# Shaping a nanobody against a Photobacterium acetyltransferase

The starting design is a 120-residue nanobody modelled against spermine/spermidine acetyltransferase from Photobacterium.

Target sequence: MDQIITLDVAKKEDVQAVYQLEKRLFGDHCYPAFFIRQAYDCWPAGLFVARKVGEVVGYVLCAPQFTNEASVASEGWILALAVDSSVQGKGVGRQLMQAAMERLSGCEKLWLTVHPNNYAKKLYQQLGFIDVEQENDYFGLDQPRVKMLYVAG

Starting design: EVQLVESGGGLVKPGGSLRLSCAASGFTISDYGLAWFRQAPGKEREFVSAIPRNGTTYYADSVKGRFTISRDNAKNSLYLQMNSLRAEDTAVYYCAAGRAWNWDRPPLYWGQGTLVTVSS

Predicted structure:
């Protein structure tokens, strides 16, 4: 079935839907509901959702990094990307990443972390991210992450 | 009750082959992405291979060209064909199922594991 997938900046009412997606995809390892709400309040223009027939089936969260300067943030982060496997093969992950990168287009550098063995690294590499560093205890014991960097220009 | 049960592990000489199977019950694998992970003694569990719903295959660099993942949605089963086995492939192999496009966080379901020993 060729259903249309739409991307939108999240609205307040999407916060619960994003949490429900997190729970459905990751179970006990989902982000807590309070984090999703706080992320929406802090970075509302950095939270994007993908919908299929009214259902949220993916999201991306991005945020600028604070700086000591009064100027525009020079660095930004992609903090989360989640896509339901039911819409795999339709470019949803790529579209969400592109939306986040466009939202942060004023930044000189974009960062993300990814599990070393996560095959989604291929998408990030295709978008221009490169491995910089691996931290074996990033999220605690046995939770390694590779820090990846995109340099604008 | 959701279960993933691995089978096909055993002892094999270097250069040999094994085929692992994973039977799912309590859910329909057609709605899930599937993967194999392994854990060697004293090491962290590591990704081996994945096959999302759309059938695209992904492999860790250490096994690419030697291992082949496949799924049979009609039999509710996942497979891993392992060829040209090496001593460093010795590990407990786990099948896993999840609903996310990628495996950035732990899968929803894990099997109990099947031991593969590659030894002269």
């Amino acid at each position: 079935m060729d259903q249309i997938i739409t991307l939108d900046v999240a609205k307040k009412e999407d916060v619960q839907a994003v949490y429900q997606l997190e729970k459905r995809l990751f179970g006990d390892h989902c982000y807590p509901a309070f984090f999703i709400r706080q992320a929406y309040d802090c970075w509302p223009a950095g939270l994007f959702v993908a919908r299929k027939v009214g259902e949220v089936v993916g999201y991306v969260l991005c945020a600028p990094q604070f700086t000591n300067e009064a100027s525009v943030a020079s660095e930004g982060w992609i903090l989360a990307l989640a896509v339901d496997s039911s819409v795999q093969g339709k470019g949803v992950g790529r579209q969400l990443m592109q939306a986040a990168m466009e939202r942060l287009s004023g930044c000189e550098k974009l960062w993300l972390t990814v599990h070393p063995n996560n095959y989604a690294k291929k998408l990030y590499q295709q978008l221009g991210f490169i491995d910089v560093e691996q931290e074996n205890d990033y999220f605690g014991l046995d939770q390694p992450r590779v820090k990846m960097l995109y340099v604008a220009g | 009750e959701v279960q993933l049960v691995e089978s096909g592990g055993g002892l094999v000489k270097p250069g040999g082959s094994l085929r692992l199977s994973c039977a799912a019950s309590g859910f329909t694998i057609s709605d899930y992405g599937l993967a194999w992970f392994r854990q060697a003694p004293g090491k962290e569990r590591e990704f081996v291979s994945a096959i999302p719903r759309n059938g695209t295959t992904y492999y860790a660099d250490s096994v690419k060209g030697r291992f082949t993942i496949s799924r049979d949605n009609a039999k509710n089963s996942l497979y891993l064909q392992m060829n040209s086995l090496r001593a460093e492939d010795t590990a407990v192999y786990y099948c896993a199922a999840g609903r996310a496009w990628n495996w950035d966080r732990p899968p929803l379901y894990w099997g109990q594991g099947t031991l593969v020993t590659v030894s002269s």

The binder's CDR3 loop makes most of the contacts. Its Trp101 nestles among target Val83, Gln88, Ala120 and Leu123, while its Arg99, Asp104 and Arg105 form salt bridges with target Asp84, Arg145 and Glu22, respectively. CDR2 rests against target Ser85, Ser86, Gln88 and Tyr119.

Numbering is sequential along each chain and follows no antibody scheme. All structures and outcomes here are computed predictions, without experimental confirmation.

## Mutant 1

Problem: Evaluate how A100G with P106G affects this binder compared with the starting design.

Solution: It probably underperforms. In CDR3, Ala100 lies against target Leu25 and Phe26, and Pro106 against target His29. The mutant has no reliable placement on the target. The glycines may remove packing and loosen the loop, but their effects cannot be separated.

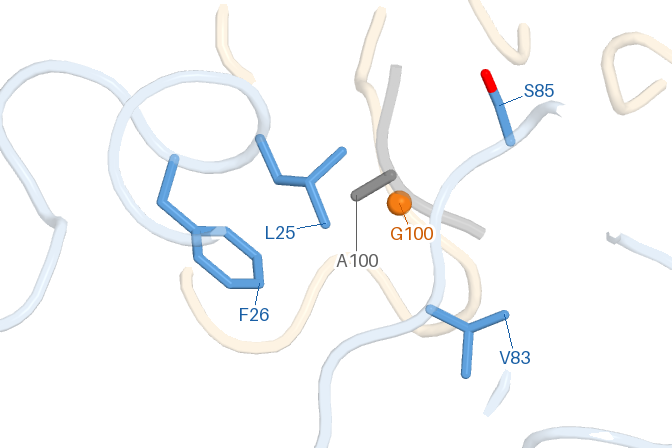
A100G near target Leu25 and Phe26, with the old side chain gray, the new one orange and target residues blue. The close-ups each come from a single predicted structure, whose polar contacts are dashed; the text counts only contacts that most of the models share.

## Mutant 2

Problem: If you try N102L, what outcome for binding do you anticipate?

Solution: A large predicted decline. Asn102 in CDR3 touches target Ala120, and with leucine there the binder's position becomes uncertain. This spot may need a small polar side chain.

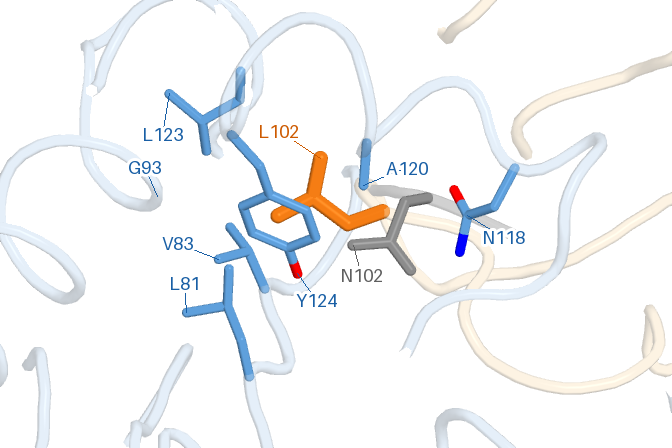
N102L with target Leu81, Val83, Asn118 and Ala120.

## Mutant 3

Problem: Is R105V likely to strengthen binding?

Solution: No, it is predicted to weaken it greatly. Arg105 in CDR3 pairs with target Glu22 and lies against target Phe26 and Tyr31. Valine has neither the charge nor the reach, which may explain why no convincing complex emerges.

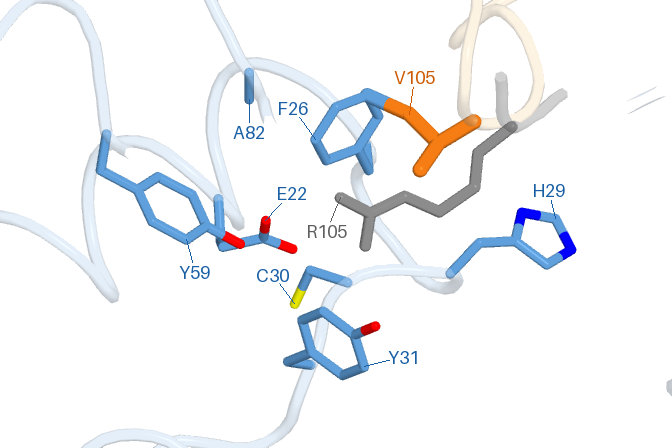
R105V with target Glu22, Phe26 and Tyr31.

## Mutant 4

Problem: Classify the effect of Y58V on predicted binding as increased, decreased or unchanged.

Solution: Decreased. Valine keeps this CDR2 position's contact with target Tyr119, perhaps less fully than an aromatic ring. Farther off, binder Asn102 leaves target Ala120, and binder Asp104 loses its backbone hydrogen bond to target Arg145.

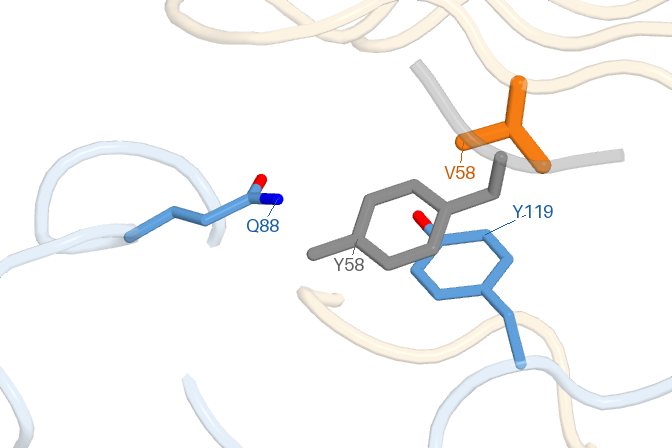
Y58V with target Gln88 and Tyr119.

## Mutant 5

Problem: In what direction, if any, do A50M and P106V move predicted binding?

Solution: Downward. Ala50 in CDR2 meets target Tyr119, and binder Pro106 meets target His29. The mutant cannot be placed with confidence. Methionine may crowd the interface, or losing proline may relax CDR3.

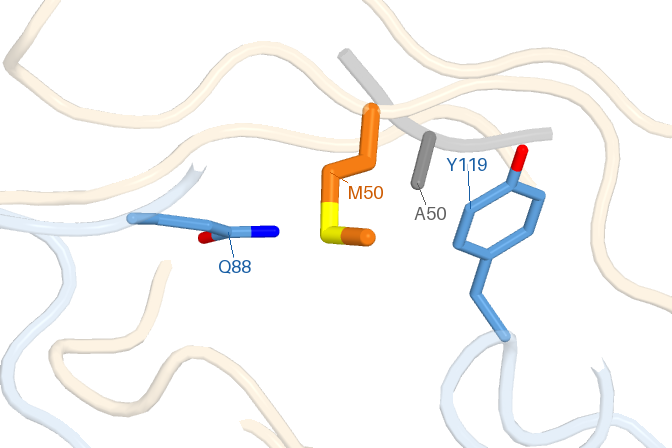
A50M with target Gln88 and Tyr119.

## Mutant 6

Problem: Evaluate N102S with P106Y against the best design so far.

Solution: The mutant is predicted to underperform by a wide margin, and its new contacts are uncertain. Serine shortens the side chain beside target Ala120, while tyrosine replaces a rigid proline beside target His29. Either could unsettle CDR3.

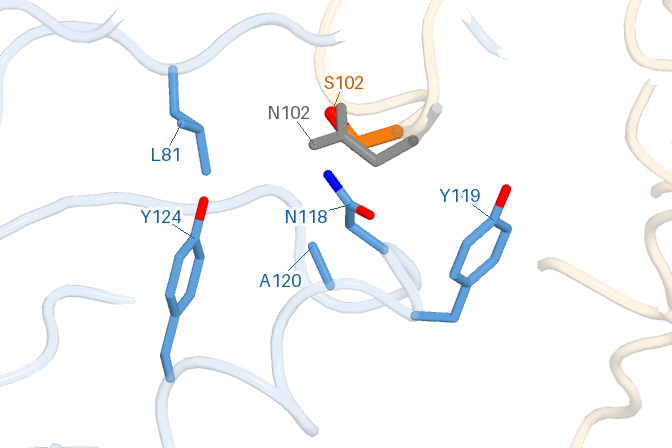
N102S with target Leu81, Asn118 and Ala120.

## Mutant 7

Problem: If you try R105Y with L108I, what do you anticipate for binding?

Solution: A steep predicted decline. Tyrosine cannot reproduce the salt bridge to target Glu22, and isoleucine reshapes the CDR3 side chain resting on target Leu25 and Phe26. No dependable arrangement emerges. The lost charge is a plausible cause given R105V, though L108I may contribute.

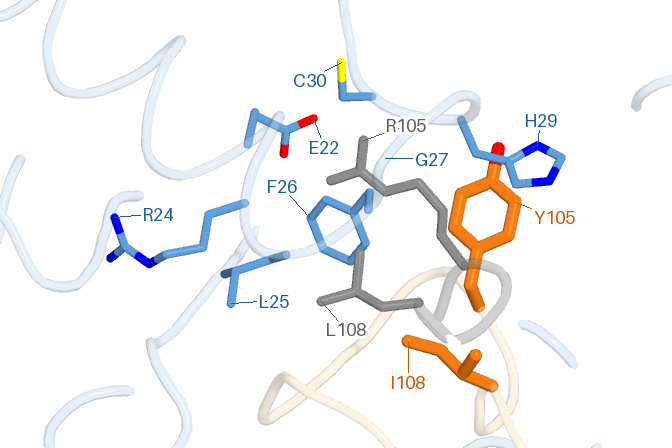
R105Y and L108I with target Glu22, Leu25 and Phe26.

## Mutant 8

Problem: Is G33T with N54D likely to strengthen binding?

Solution: Yes, predicted binding improves, and both edits carry forward. In CDR1, Gly33 only grazes target Ser85, whereas threonine hydrogen-bonds to target Ser85 and Tyr119 and leans on the latter. In CDR2, Asn54 skims target Gln88 and Gly89, whereas aspartate sits against Gln88 and hydrogen-bonds to it.

Binder Arg53 and Asn102 also gain hydrogen bonds to the target backbone, although binder Arg99 leaves target Arg24 and Asn102 leaves target Ala120. Turning near misses into polar contacts probably helps, but the credit belongs to the pair.

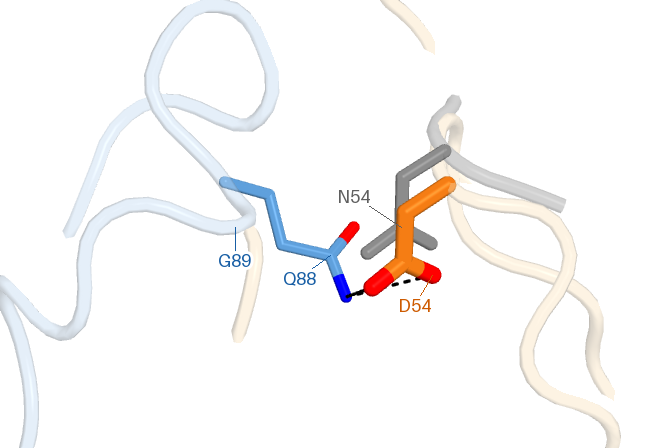
N54D with target Gln88 and Gly89.

## Mutant 9

Problem: Classify predicted binding after G98F as increased, decreased or unchanged.

Solution: Increased, so G98F is kept. Both glycine and phenylalanine at this CDR3 position hardly reach target Ser85, and binder Arg105 loses its packing against target His29. The contacts do not explain the gain; replacing a flexible glycine may steady the loop.

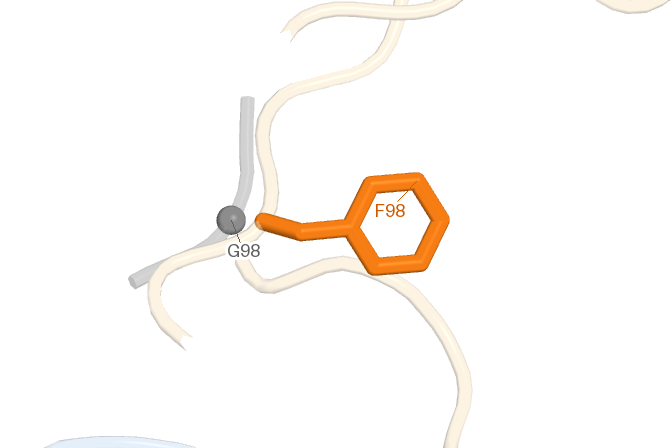
G98F, with no target residue close enough to be drawn.

## Mutant 10

Problem: In what direction, if any, do Y58V and D104F move predicted binding?

Solution: Sharply downward. Asp104 in CDR3 forms a salt bridge with target Arg145 and hydrogen-bonds to target Asn118 and the His115 backbone. Phenylalanine retains only a backbone hydrogen bond to Arg145. Binder position 58 keeps target Tyr119 but trades target Lys122 for Asn117. Losing the polar network probably matters, though Y58V alone also sets back the starting design.

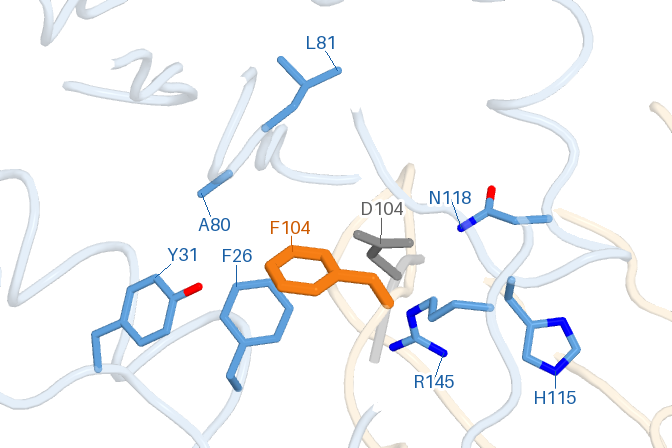
D104F with target His115, Asn118 and Arg145.

## Mutant 11

Problem: Evaluate how R105W compares with the best design so far.

Solution: It is expected to underperform badly. Tryptophan lies against target His115 and Asn117, giving up arginine's salt bridge to target Glu22, packing with Phe26 and Tyr31, and hydrogen bond to the His29 backbone. Bulk appears to be no substitute for a long, positively charged side chain.

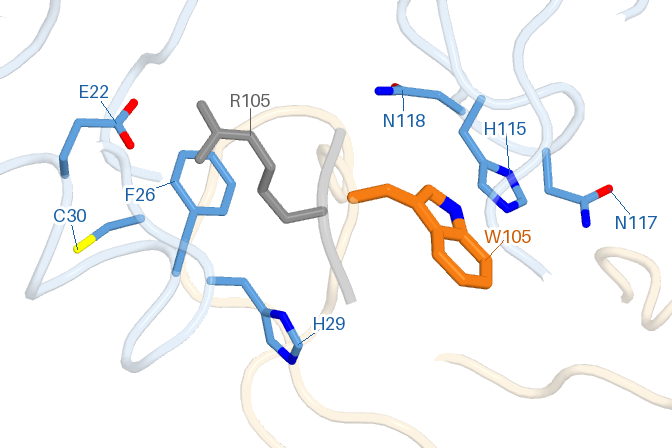
R105W with target Glu22, Phe26, His115 and Asn117.

## Mutant 12

Problem: If you try P52F with R53V, what happens to binding?

Solution: A predicted improvement, and both CDR2 edits stay. Phenylalanine keeps proline's contacts with target Gln88 and Tyr119, perhaps covering them better. Valine rests on target Ser85, replacing arginine's packing and hydrogen bonds with target Ser86 and Gln88. Other hydrogen bonds come and go nearby, so neither edit nor any single contact can claim the gain.

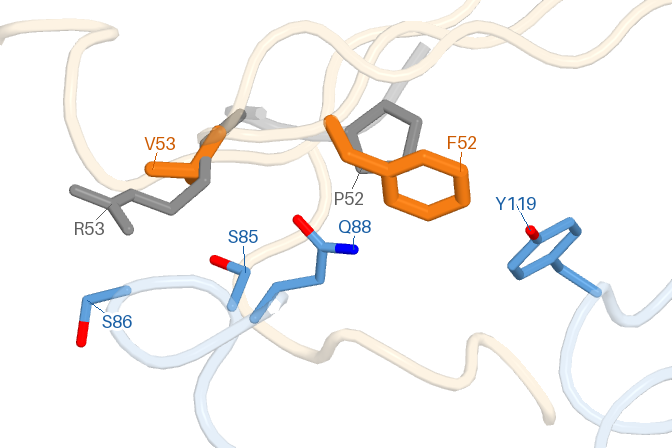
P52F and R53V with target Ser85, Ser86, Gln88 and Tyr119.

## Mutant 13

Problem: Is N102D likely to strengthen binding?

Solution: Yes, according to the prediction, and the edit carries forward. Binder Asn102 hydrogen-bonds to the backbone of target Leu81 and Val83. Aspartate instead hydrogen-bonds to target Asn118 and sits against it and Ala120, while binder Asp104 also gains packing with Asn118. A similarly sized acceptor seems to suit this polar patch.

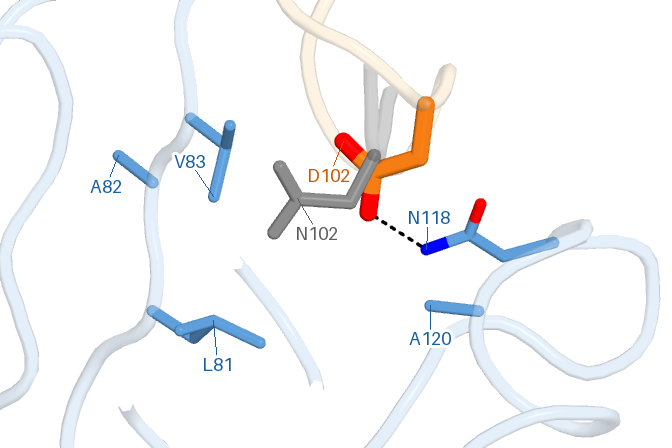
N102D with target Leu81, Val83, Asn118 and Ala120.

## Mutant 14

Problem: Classify the effect of D104E on predicted binding as increased, decreased or unchanged.

Solution: Essentially unchanged, so Asp104 stays. Glutamate preserves the salt bridge to target Arg145 and the hydrogen bonds to target His115 and Asn118. Some packing and a neighbouring hydrogen bond are lost, but the extra length seems tolerable while the carboxylate remains.

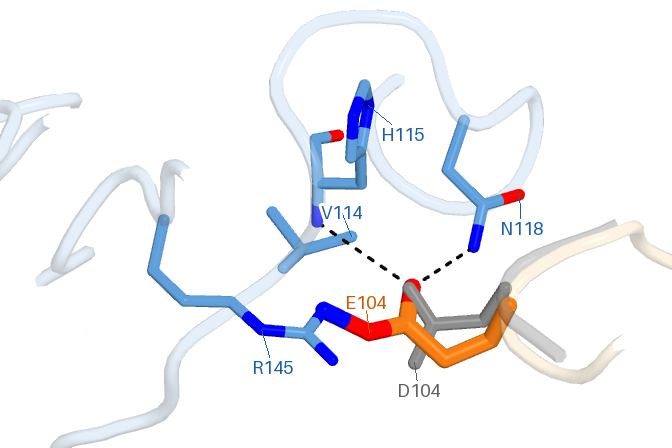
D104E with target His115, Asn118 and Arg145.

## Mutant 15

Problem: In what direction, if any, do R99N and D104Q move predicted binding?

Solution: Far downward. Neutral amides replace the CDR3 charges that pair with target Asp84 and Arg145, and the binder finds no trustworthy placement. Losing both salt bridges probably outweighs any relief of repulsion between binder Arg99 and target Arg24, though each edit's share is unknown.

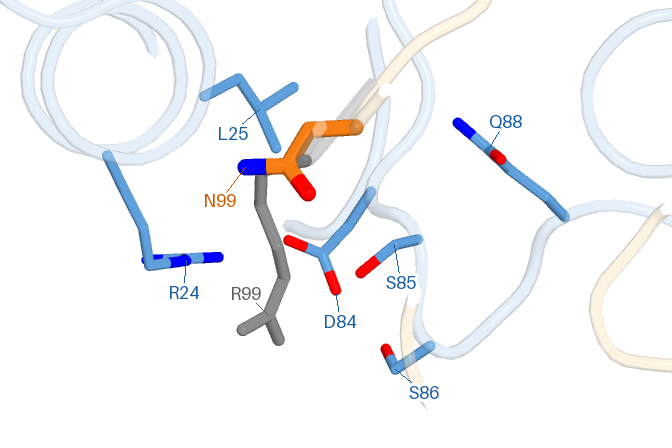
R99N with target Arg24, Asp84 and Ser85.

## What this target wants

The best design overall is mutant 13, which carries G33T, P52F, R53V, N54D, G98F and N102D. It has a confidently modelled interface and is predicted to bind far better than the start.

Final design: EVQLVESGGGLVKPGGSLRLSCAASGFTISDYTLAWFRQAPGKEREFVSAIFVDGTTYYADSVKGRFTISRDNAKNSLYLQMNSLRAEDTAVYYCAAFRAWDWDRPPLYWGQGTLVTVSS

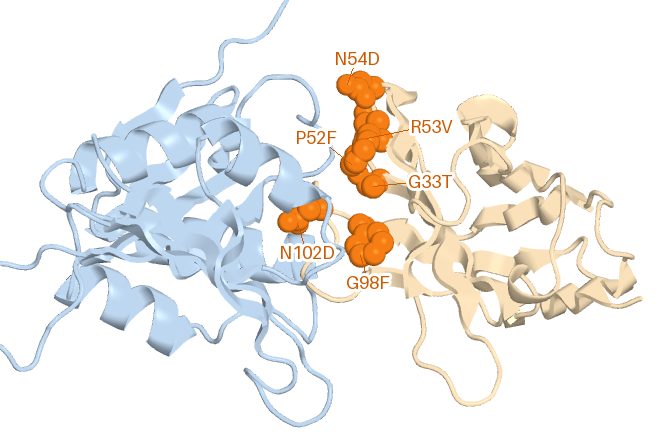
The final complex, with the target pale blue, the binder pale orange and side chains that differ from the start as orange spheres.

The predictions favor a CDR3 whose charges complement the target: arginine at 105 for target Glu22, a carboxylate at 104 for target Arg145, and probably arginine at 99 for target Asp84. Aspartate is the best residue tried at 102, beside target Asn118. Binder Trp101, never edited, occupies a hydrophobic patch, while binder Ala100 and Leu108 cover target Leu25 and Phe26.

Around this core, the predictions favor binder Tyr58 against target Tyr119, along with binder Phe98 and the pairs Thr33 with Asp54 and Phe52 with Val53. They disfavor removing the salt-bridging charges, placing leucine at 102 or shrinking Tyr58 to valine. Replacing binder Pro106 also looks risky, although it is only ever changed alongside another residue.